Designing an antibody Fv against Protofrankia profilin

The target is profilin from Protofrankia: MGGIQAGRRLTPHPIGHNGGTWAASAGFPLREGEGLRIVRLFNDPSGVFTSSVTVDGTTYAGIKGDSQSIYGKKGSSGVILAKTAQTVLVGVYDEGQQPGTAALVVENLAECLREQAY

The starting Fv, with residues numbered sequentially along each chain, is: VH: EVQLVQSGGDLVQPGGSLRLSCAVSGFTISNIRMTWVRQAPGRGLEWVSLITASGRTYYADSVKGRFTISRDNSKNTLYLQMNSLRVEDTAVYYCARIYRDELTWPYLDYWGQGTLVTVSS VL: DIQMTQSPSALSASVGDRVTITCQASQDILKALNWYQQKPGKAPKLLIYDATSLQTGVPSRFSGGGSGTDFTFTISSLQPEDIATYYCHQSLSFIETFGQGTKVELK

Predicted complex (target, then binder):
């Protein structure tokens, strides 16, 4: 995925709307049921403020959400979810990365996929 | 062959309104990002607005609330509606295509010829 | 907003000279940095995208470098037709921004 440098986690990973990982995100460590729960957040985005986003067992408090993007935060770490026609992109960042830059990486790739109907 | 043909530039008084058009041939605008960039006389380029493939719109602070970017997919035409015009909006306005694949960051590969908007009492 | 600071604002050089223009971003923009050439009365023309990639049809004397916050644009041997104003542009943010421009003139 474009824009990934230095050995910190910011590799957006597409998952399908069935909750499964695409081949391009092989090895992305979702636990059982997490992918589908992520996708289902987009059925009621405002619910993120009363629930959470869980990726690889780590739970992030929802801070922002609409029909196309959902954001969660845990201390200096966070998660950005961006929905496209065929995927949800999942980006996780940690304290070595700027949250604003991470958000723009995920959102820009999501827009690229939307341009191609993915 | 790609062409972005602009029209709608004029002389208007402060407080007036004007709609700029950018008629596109050679690609379909419904599925891509399009942008407006302006250049005041003797000044540099200033980004104004963009519309994404999904229809999200973004605006420079200097025009937010006064300008509206839109498109008509049946006419393959991009618009900029400019309301409450001010003298500092005087500029040549360019439309441009924003292009990106998943391996690169976005860039402005095709530009219109520019149209002059003059806001003067 | 991401601010782009371009240096110098103007320069004079002779044909054959090496010309270097710099651009600094107020935050990390990775490689989301483009360079445009504009001649008087004309629309800007893309030269370099993705910080270092040369657009098709652009002469090889033009090059770009850098990533993160510090970027350079170089003309290895200035030609008379390179007299123009050059702009850097960040496209990481959907609120895009340009540097103020560098006017390149012949001595």
């Amino acid at each position: 995925m474009g824009g990934i440098q230095a050995g910190r986690r910011l590799t957006p990973h597409p998952i399908g709307h069935n909750g499964g990982t695409w081949a391009a995100s092989a090895g992305f460590p979702l636990r059982e049921g997490e992918g589908l729960r992520i996708v289902r957040l987009f059925n009621d985005p405002s619910g993120v403020f009363t629930s959470s986003v869980t990726v690889d067992g780590t739970t992030y408090a929802g801070i922002k959400g609409d029909s196309q993007s959902i954001y969660g935060k845990k201390g200096s770490s966070g998660v950005i979810l961006a929905k496209t026609a065929q995927t949800v992109l999942v980006g996780v960042y940690d304290e070595g990365q700027q949250p604003g830059t991470a958000a723009l990486v995920v959102e820009n790739l999501a827009e690229c996929l939307r341009e191609q109907a993915y | 062959e790609v062409q972005l043909v602009q029209s709608g530039g004029d002389l208007v008084q402060p407080g007036g309104s004007l709609r700029l058009s950018c008629a596109v041939s050679g690609f379909t605008i419904s599925n891509i990002r399009m942008t407006w960039v302006r250049q005041a006389p003797g000044r540099g380029l200033e980004w104004v607005s963009l519309i994404t493939a999904s229809g999200r719109t973004y605006y420079a602070d200097s025009v937010k609330g006064r300008f509206t970017i839109s498109r008509d997919n049946s006419k393959n035409t991009l618009y900029l509606q400019m309301n409450s015009l001010r003298v500092e909006d005087t500029a040549v306005y360019y439309c441009a295509r924003i292009y990106r694949d998943e391996l690169t960051w976005p860039y402005l590969d095709y530009w219109g010829q520019g149209t002059l908007v003059t806001v003067s009492s | 907003d991401i601010q782009m600071t371009q240096s110098p604002s103007a320069l004079s050089a002779s044909v054959g000279d090496r010309v270097t223009i710099t651009c600094q971003a107020s935050q990390d923009i990775l490689k989301a940095l483009n360079w445009y050439q504009q001649k008087p009365g004309k629309a800007p023309k893309l030269l370099i995208y993705d910080a270092t990639s040369l657009q098709t049809g652009v002469p090889s004397r033009f090059s770009g470098g850098g990533s993160g916050t510090d970027f350079t644009f170089t003309i290895s041997s200035l030609q008379p037709e390179d007299i123009a104003t050059y702009y850097c542009h960040q496209s990481l943010s959907f609120i895009e921004t340009f540097g103020q421009g560098t006017k390149v003139e012949l001595k």

The structures and binding effects that follow, however plausible, are computed predictions rather than measurements.

Trial 1. The predicted effect of heavy-chain T52D + R100W + light-chain L30F is much weaker binding than in the starting design. Originally, T52 rests against target E111, R100 touches target N108 and C112, and L30 meets target T101. The variant has no reliable pose. An aspartate beside E111 could cause repulsion, but we cannot separate the three substitutions.

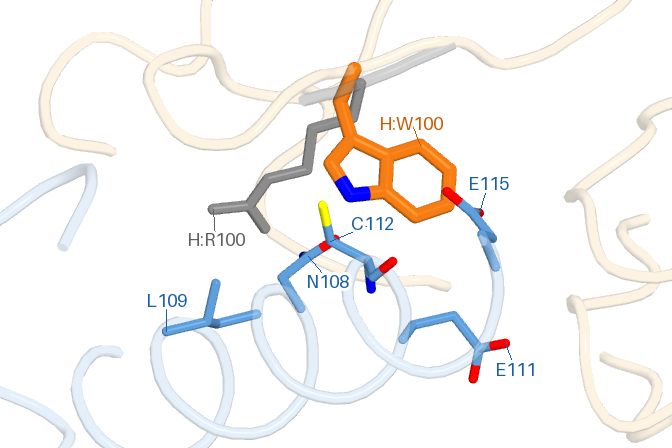
Heavy-chain R100W overlaid on the earlier pose near target N108, E111 and C112, with the old side chain gray, the new one orange and target residues blue. These views use one predicted model apiece and draw its polar contacts as dashes; only those that persist from model to model count as bonds in the text.

Trial 2. With heavy-chain A53G + L103I + light-chain L30D, predicted association is favored over the starting design. In heavy-chain CDR2, G53 moves its backbone hydrogen bond from target E111 to E115, and T52 gains a hydrogen bond to E111. Light-chain D30 trades contact with target T101 for a salt bridge to R9, while heavy-chain 103 has no stable contact either way. The pose shifts, costing heavy-chain R56 its salt bridges to target D66 and E107. No substitution can take sole credit, and all three enter the best design so far.

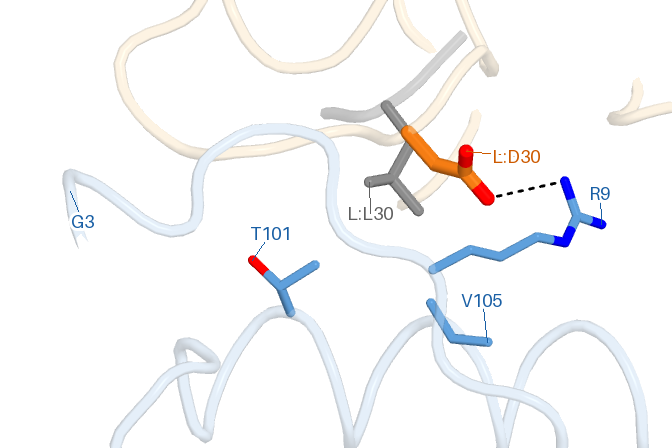
Light-chain L30D with target R9, T101 and V105.

Trial 3. Light-chain L92F has a clear consequence for complex formation: a large predicted loss. This CDR3 leucine lies against target L104 and V105, and its backbone hydrogen-bonds to N108. Phenylalanine yields no dependable pose, perhaps because a rigid ring fits this hydrophobic patch poorly. We keep leucine.

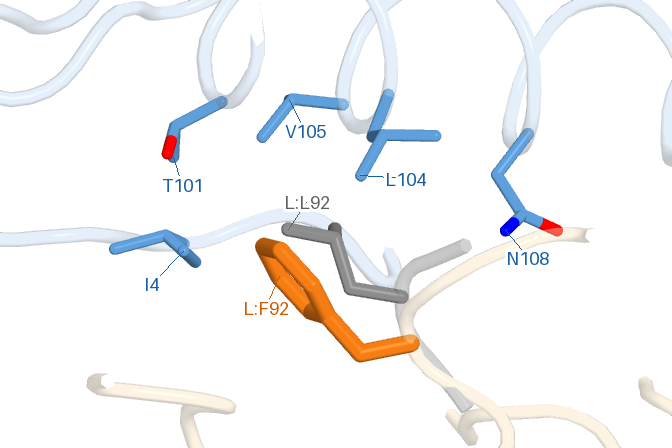
Light-chain L92F with target L104, V105 and N108.

Trial 4. Upon heavy-chain G53Y, the complex is predicted to form less readily. Tyrosine adds contact with target R114 and E115, but the backbone hydrogen bond returns from E115 to E111, and neighboring heavy-chain S54 loses touch with R114. The extra bulk may disturb how the loop sits on the helix, so glycine stays.

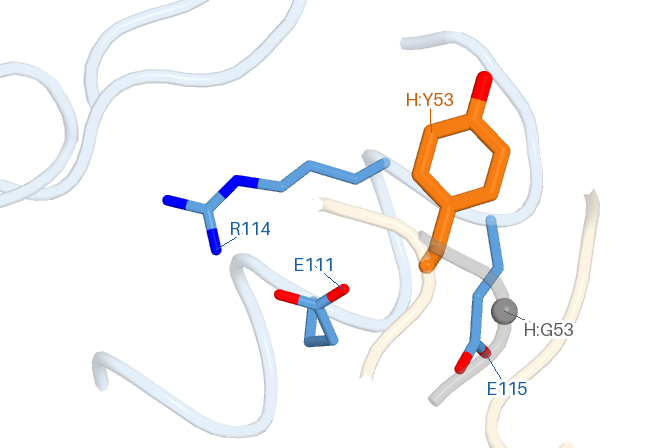
Heavy-chain G53Y with target E111, R114 and E115.

Trial 5. Modelling heavy-chain T52S + W105G + light-chain L92F suggests much poorer binding, and no convincing pose emerges. Glycine removes the CDR3 ring that covers target V105 and N108, and serine removes a methyl group beside E111. Since L92F is very unfavorable alone, this tells us little about the other two.

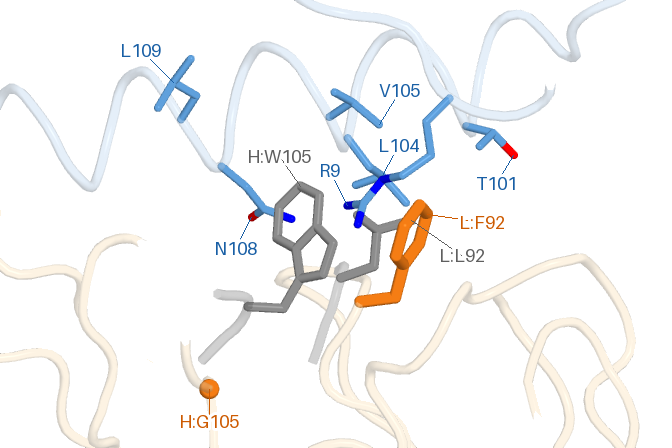
Light-chain L92F and heavy-chain W105G with target L104, V105, N108 and L109.

Trial 6. The expected effect of light-chain S91R is a steep drop in binding. S91 reaches target N108 through a backbone hydrogen bond, and with arginine the complex cannot be placed confidently. Even a backbone contact can depend on its side chain, and a long, charged one may not fit here.

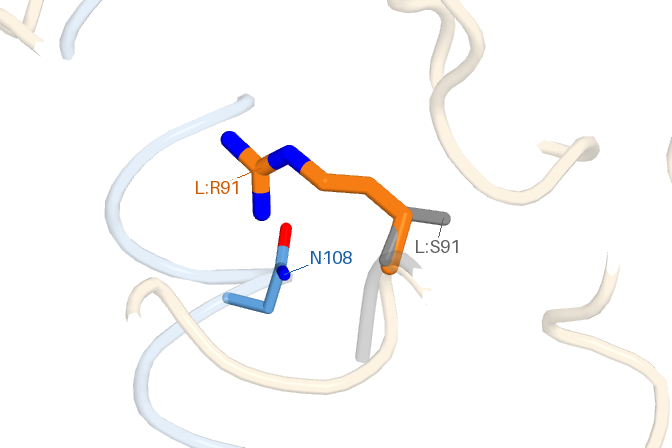
Light-chain S91R overlaid on the earlier pose beside target N108.

Trial 7. For the binder carrying heavy-chain T104S, computed association is favored over the best design so far. Neither residue makes a lasting target contact, and heavy-chain R100 even loses a hydrogen bond to target N108, so the contacts do not explain the gain. We carry S104 forward.

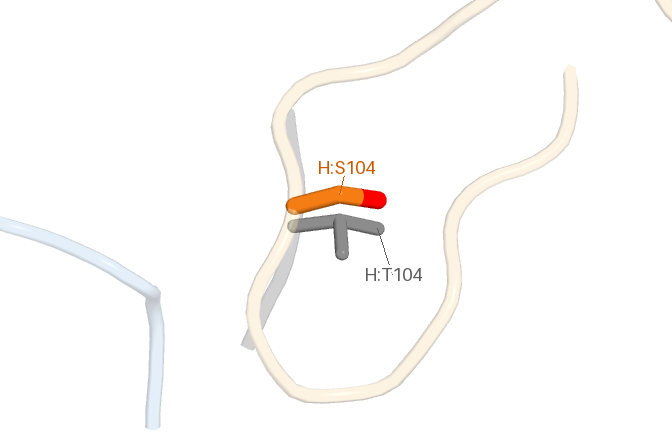
Heavy-chain T104S, with no target residue near enough to draw.

Trial 8. Heavy-chain G53L brings a large predicted loss in complex formation. Leucine leans on target E115, and its backbone bonds to E111 instead. Meanwhile, heavy-chain T52 and S54 both lose their hydrogen bonds to E111. Contacts gained elsewhere, including the salt bridge from heavy-chain R56 to target D66, apparently cannot compensate for disrupting that polar cluster.

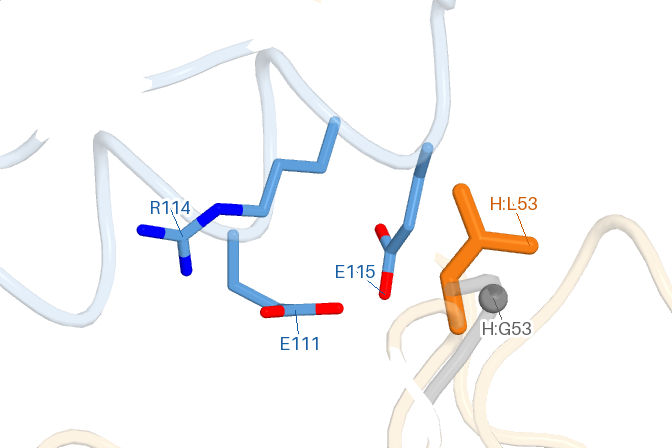
Heavy-chain G53L with target E111, R114 and E115.

Trial 9. Upon heavy-chain T52G, the modelled complex forms less readily. Threonine both hydrogen-bonds to target E111 and nestles against it, whereas glycine only grazes E111 and E115. Heavy-chain W105 also loses contact with target L109. The hydroxyl-bearing side chain seems to help hold the glutamate, and we retain it.

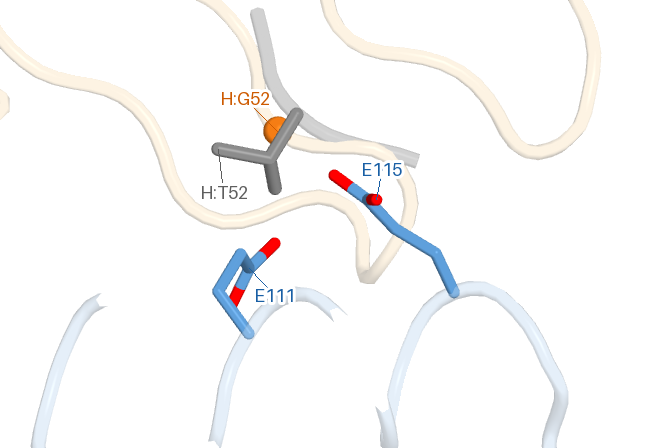
Heavy-chain T52G with target E111 and E115.

Trial 10. Evaluating heavy-chain G53N + R56E + light-chain F94D suggests far poorer predicted binding, with no trustworthy pose. Beforehand, G53 bonds to target E115, R56 pairs with E111 and bonds to Q68, and F94 lies across E107, N108 and E111. Two new negative charges facing an acidic surface plausibly cause repulsion, although no substitution is isolated.

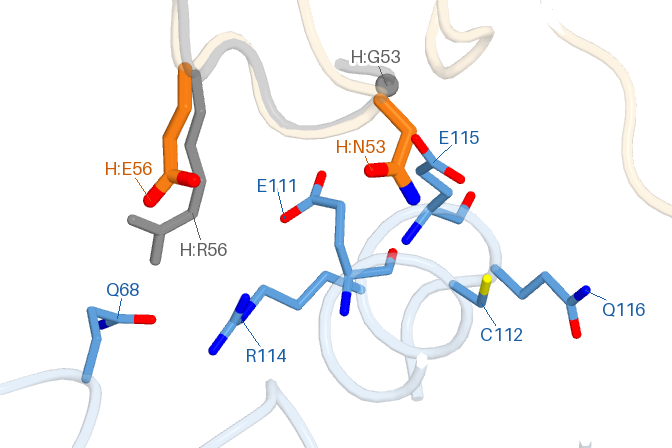
Heavy-chain R56E and G53N overlaid on the earlier pose near target Q68, E111, R114 and E115.

Trial 11. The predicted effect of light-chain L92I is that binding gets weaker. Isoleucine keeps the contact with target L104 and the backbone bond to N108, but misses V105. Light-chain S91 also loses its bond to N108, and heavy-chain W105 its contact with L109. Taken with L92F, this suggests that leucine's shape matters, beyond simply being hydrophobic.

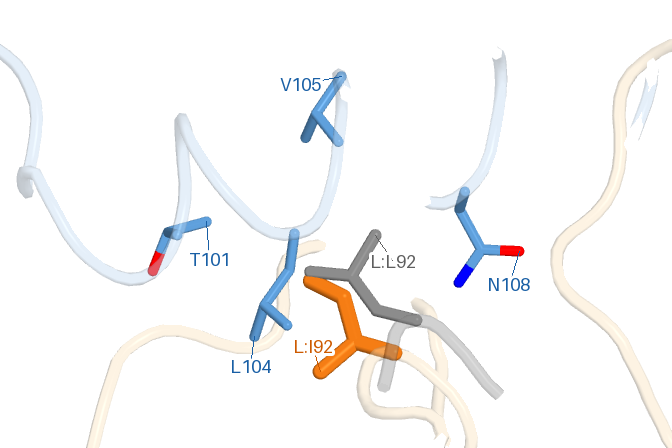
Light-chain L92I with target L104, V105 and N108.

Trial 12. For the binder carrying heavy-chain P106L, predicted association is disfavored relative to the best design so far. Both residues merely brush target N108. However, heavy-chain W105 loses target L109, and R56 loses its hydrogen bond to target Q68. Proline restricts the backbone, so it may help position the adjacent tryptophan.

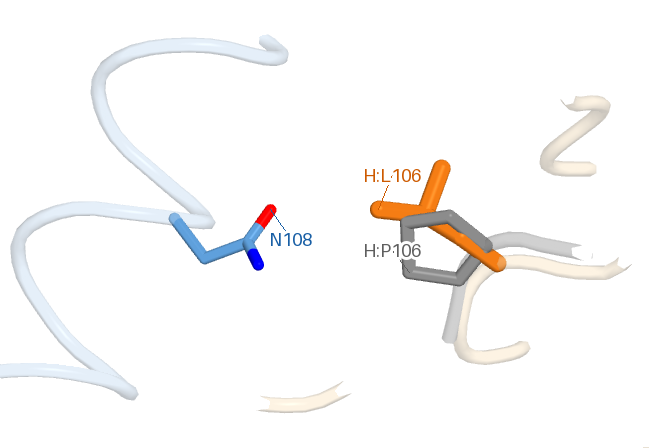
Heavy-chain P106L beside target N108.

Trial 13. The computed consequence of heavy-chain G53K is a large loss in complex formation. Glycine's backbone bonds to target E115, and we might expect lysine to pair with that glutamate, yet no reliable pose appears. A complementary charge seems insufficient where the loop approaches the helix so closely.

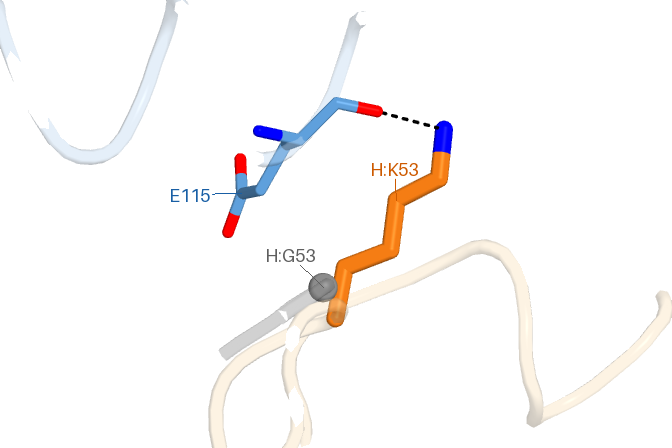
Heavy-chain G53K beside target E115.

Trial 14. Upon heavy-chain S54T, the complex is predicted to form more readily. Serine bonds to target E111 through both backbone and side chain. Threonine gives up the backbone bond, keeps the other, and settles against E111, R114 and E115. Its added methyl probably improves the fit while the hydroxyl still serves the glutamate. T54 joins the best design so far.

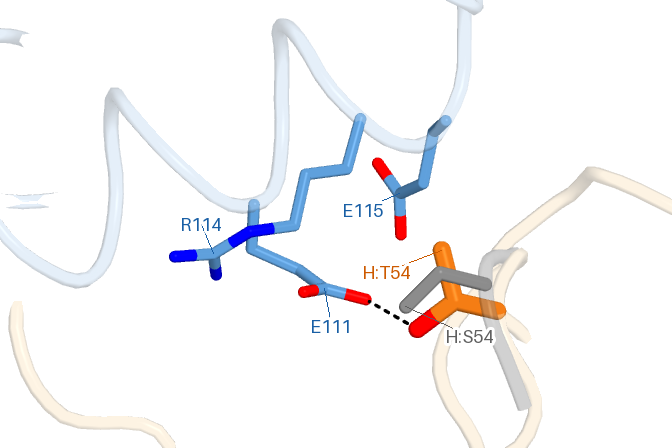
Heavy-chain S54T with target E111, R114 and E115.

Trial 15. Modelling heavy-chain T52S + T54S + W105K suggests much poorer binding, without a credible pose. Both threonines beside target E111 lose their methyls, and a charged lysine replaces the ring lying on V105, N108 and L109. T54S undoes the previous gain, but the individual shares of this large loss remain unknown.

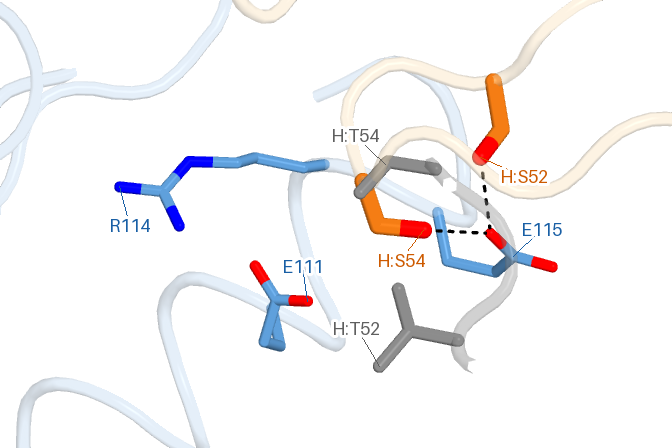
Heavy-chain T54S and T52S with target E111, R114 and E115.

Trial 16. The predicted effect of heavy-chain G53F is far weaker binding. Where glycine bonds to target E115, phenylalanine leaves us with no confident placement of the complex. Crowding is again plausible, though size alone cannot explain why tyrosine fares less badly than phenylalanine or leucine.

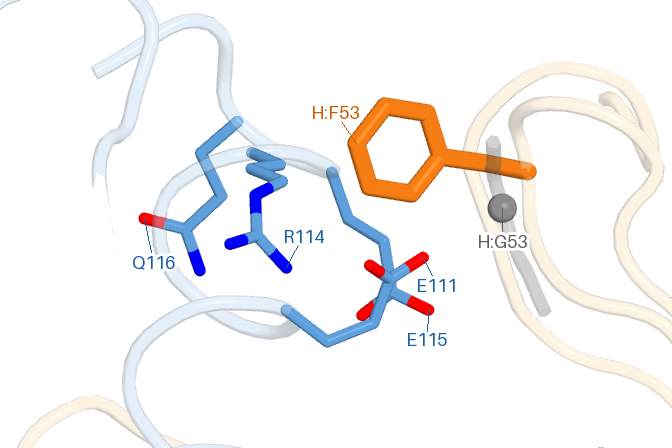
Heavy-chain G53F overlaid on the earlier pose near target E111, R114, E115 and Q116.

The best design overall comes from trial 14 and carries heavy-chain A53G + S54T + L103I + T104S + light-chain L30D. It is predicted to bind far better than the start, with moderate confidence in its interface. The salt bridge from light-chain D30 to target R9 is not among its final contacts.

Its sequence is: VH: EVQLVQSGGDLVQPGGSLRLSCAVSGFTISNIRMTWVRQAPGRGLEWVSLITGTGRTYYADSVKGRFTISRDNSKNTLYLQMNSLRVEDTAVYYCARIYRDEISWPYLDYWGQGTLVTVSS VL: DIQMTQSPSALSASVGDRVTITCQASQDIDKALNWYQQKPGKAPKLLIYDATSLQTGVPSRFSGGGSGTDFTFTISSLQPEDIATYYCHQSLSFIETFGQGTKVELK

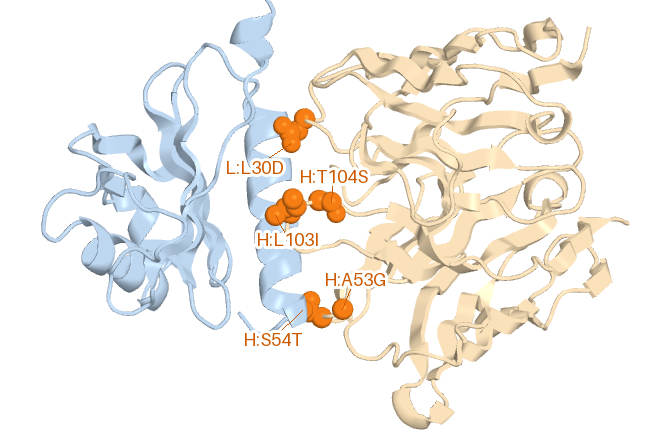
The final complex, with the target pale blue, the binder pale orange and side chains that differ from the start as orange spheres.

So what does this target want? At the acidic end of its helical site, around E111 and E115, the predictions favor small hydrogen-bonding residues, with threonines at heavy-chain 52 and 54 flanking glycine at 53. Heavy-chain R33 and R56 supply salt bridges to E115 and E111, respectively.

Around target L104, V105, N108 and L109, the predictions favor well-fitted hydrophobic side chains, especially light-chain L92, with the backbones of light-chain 91 and 92 bonding to N108. Heavy-chain W105 and light-chain F94 add aromatic contacts, though neither is tested alone. Serine at heavy-chain 104 and proline at 106 are preferred, perhaps for loop shape.

The predictions argue against bulky side chains at heavy-chain 53, glycine at heavy-chain 52, arginine at light-chain 91, and phenylalanine or isoleucine at light-chain 92. More tentatively, they argue against new negative charges facing target E111.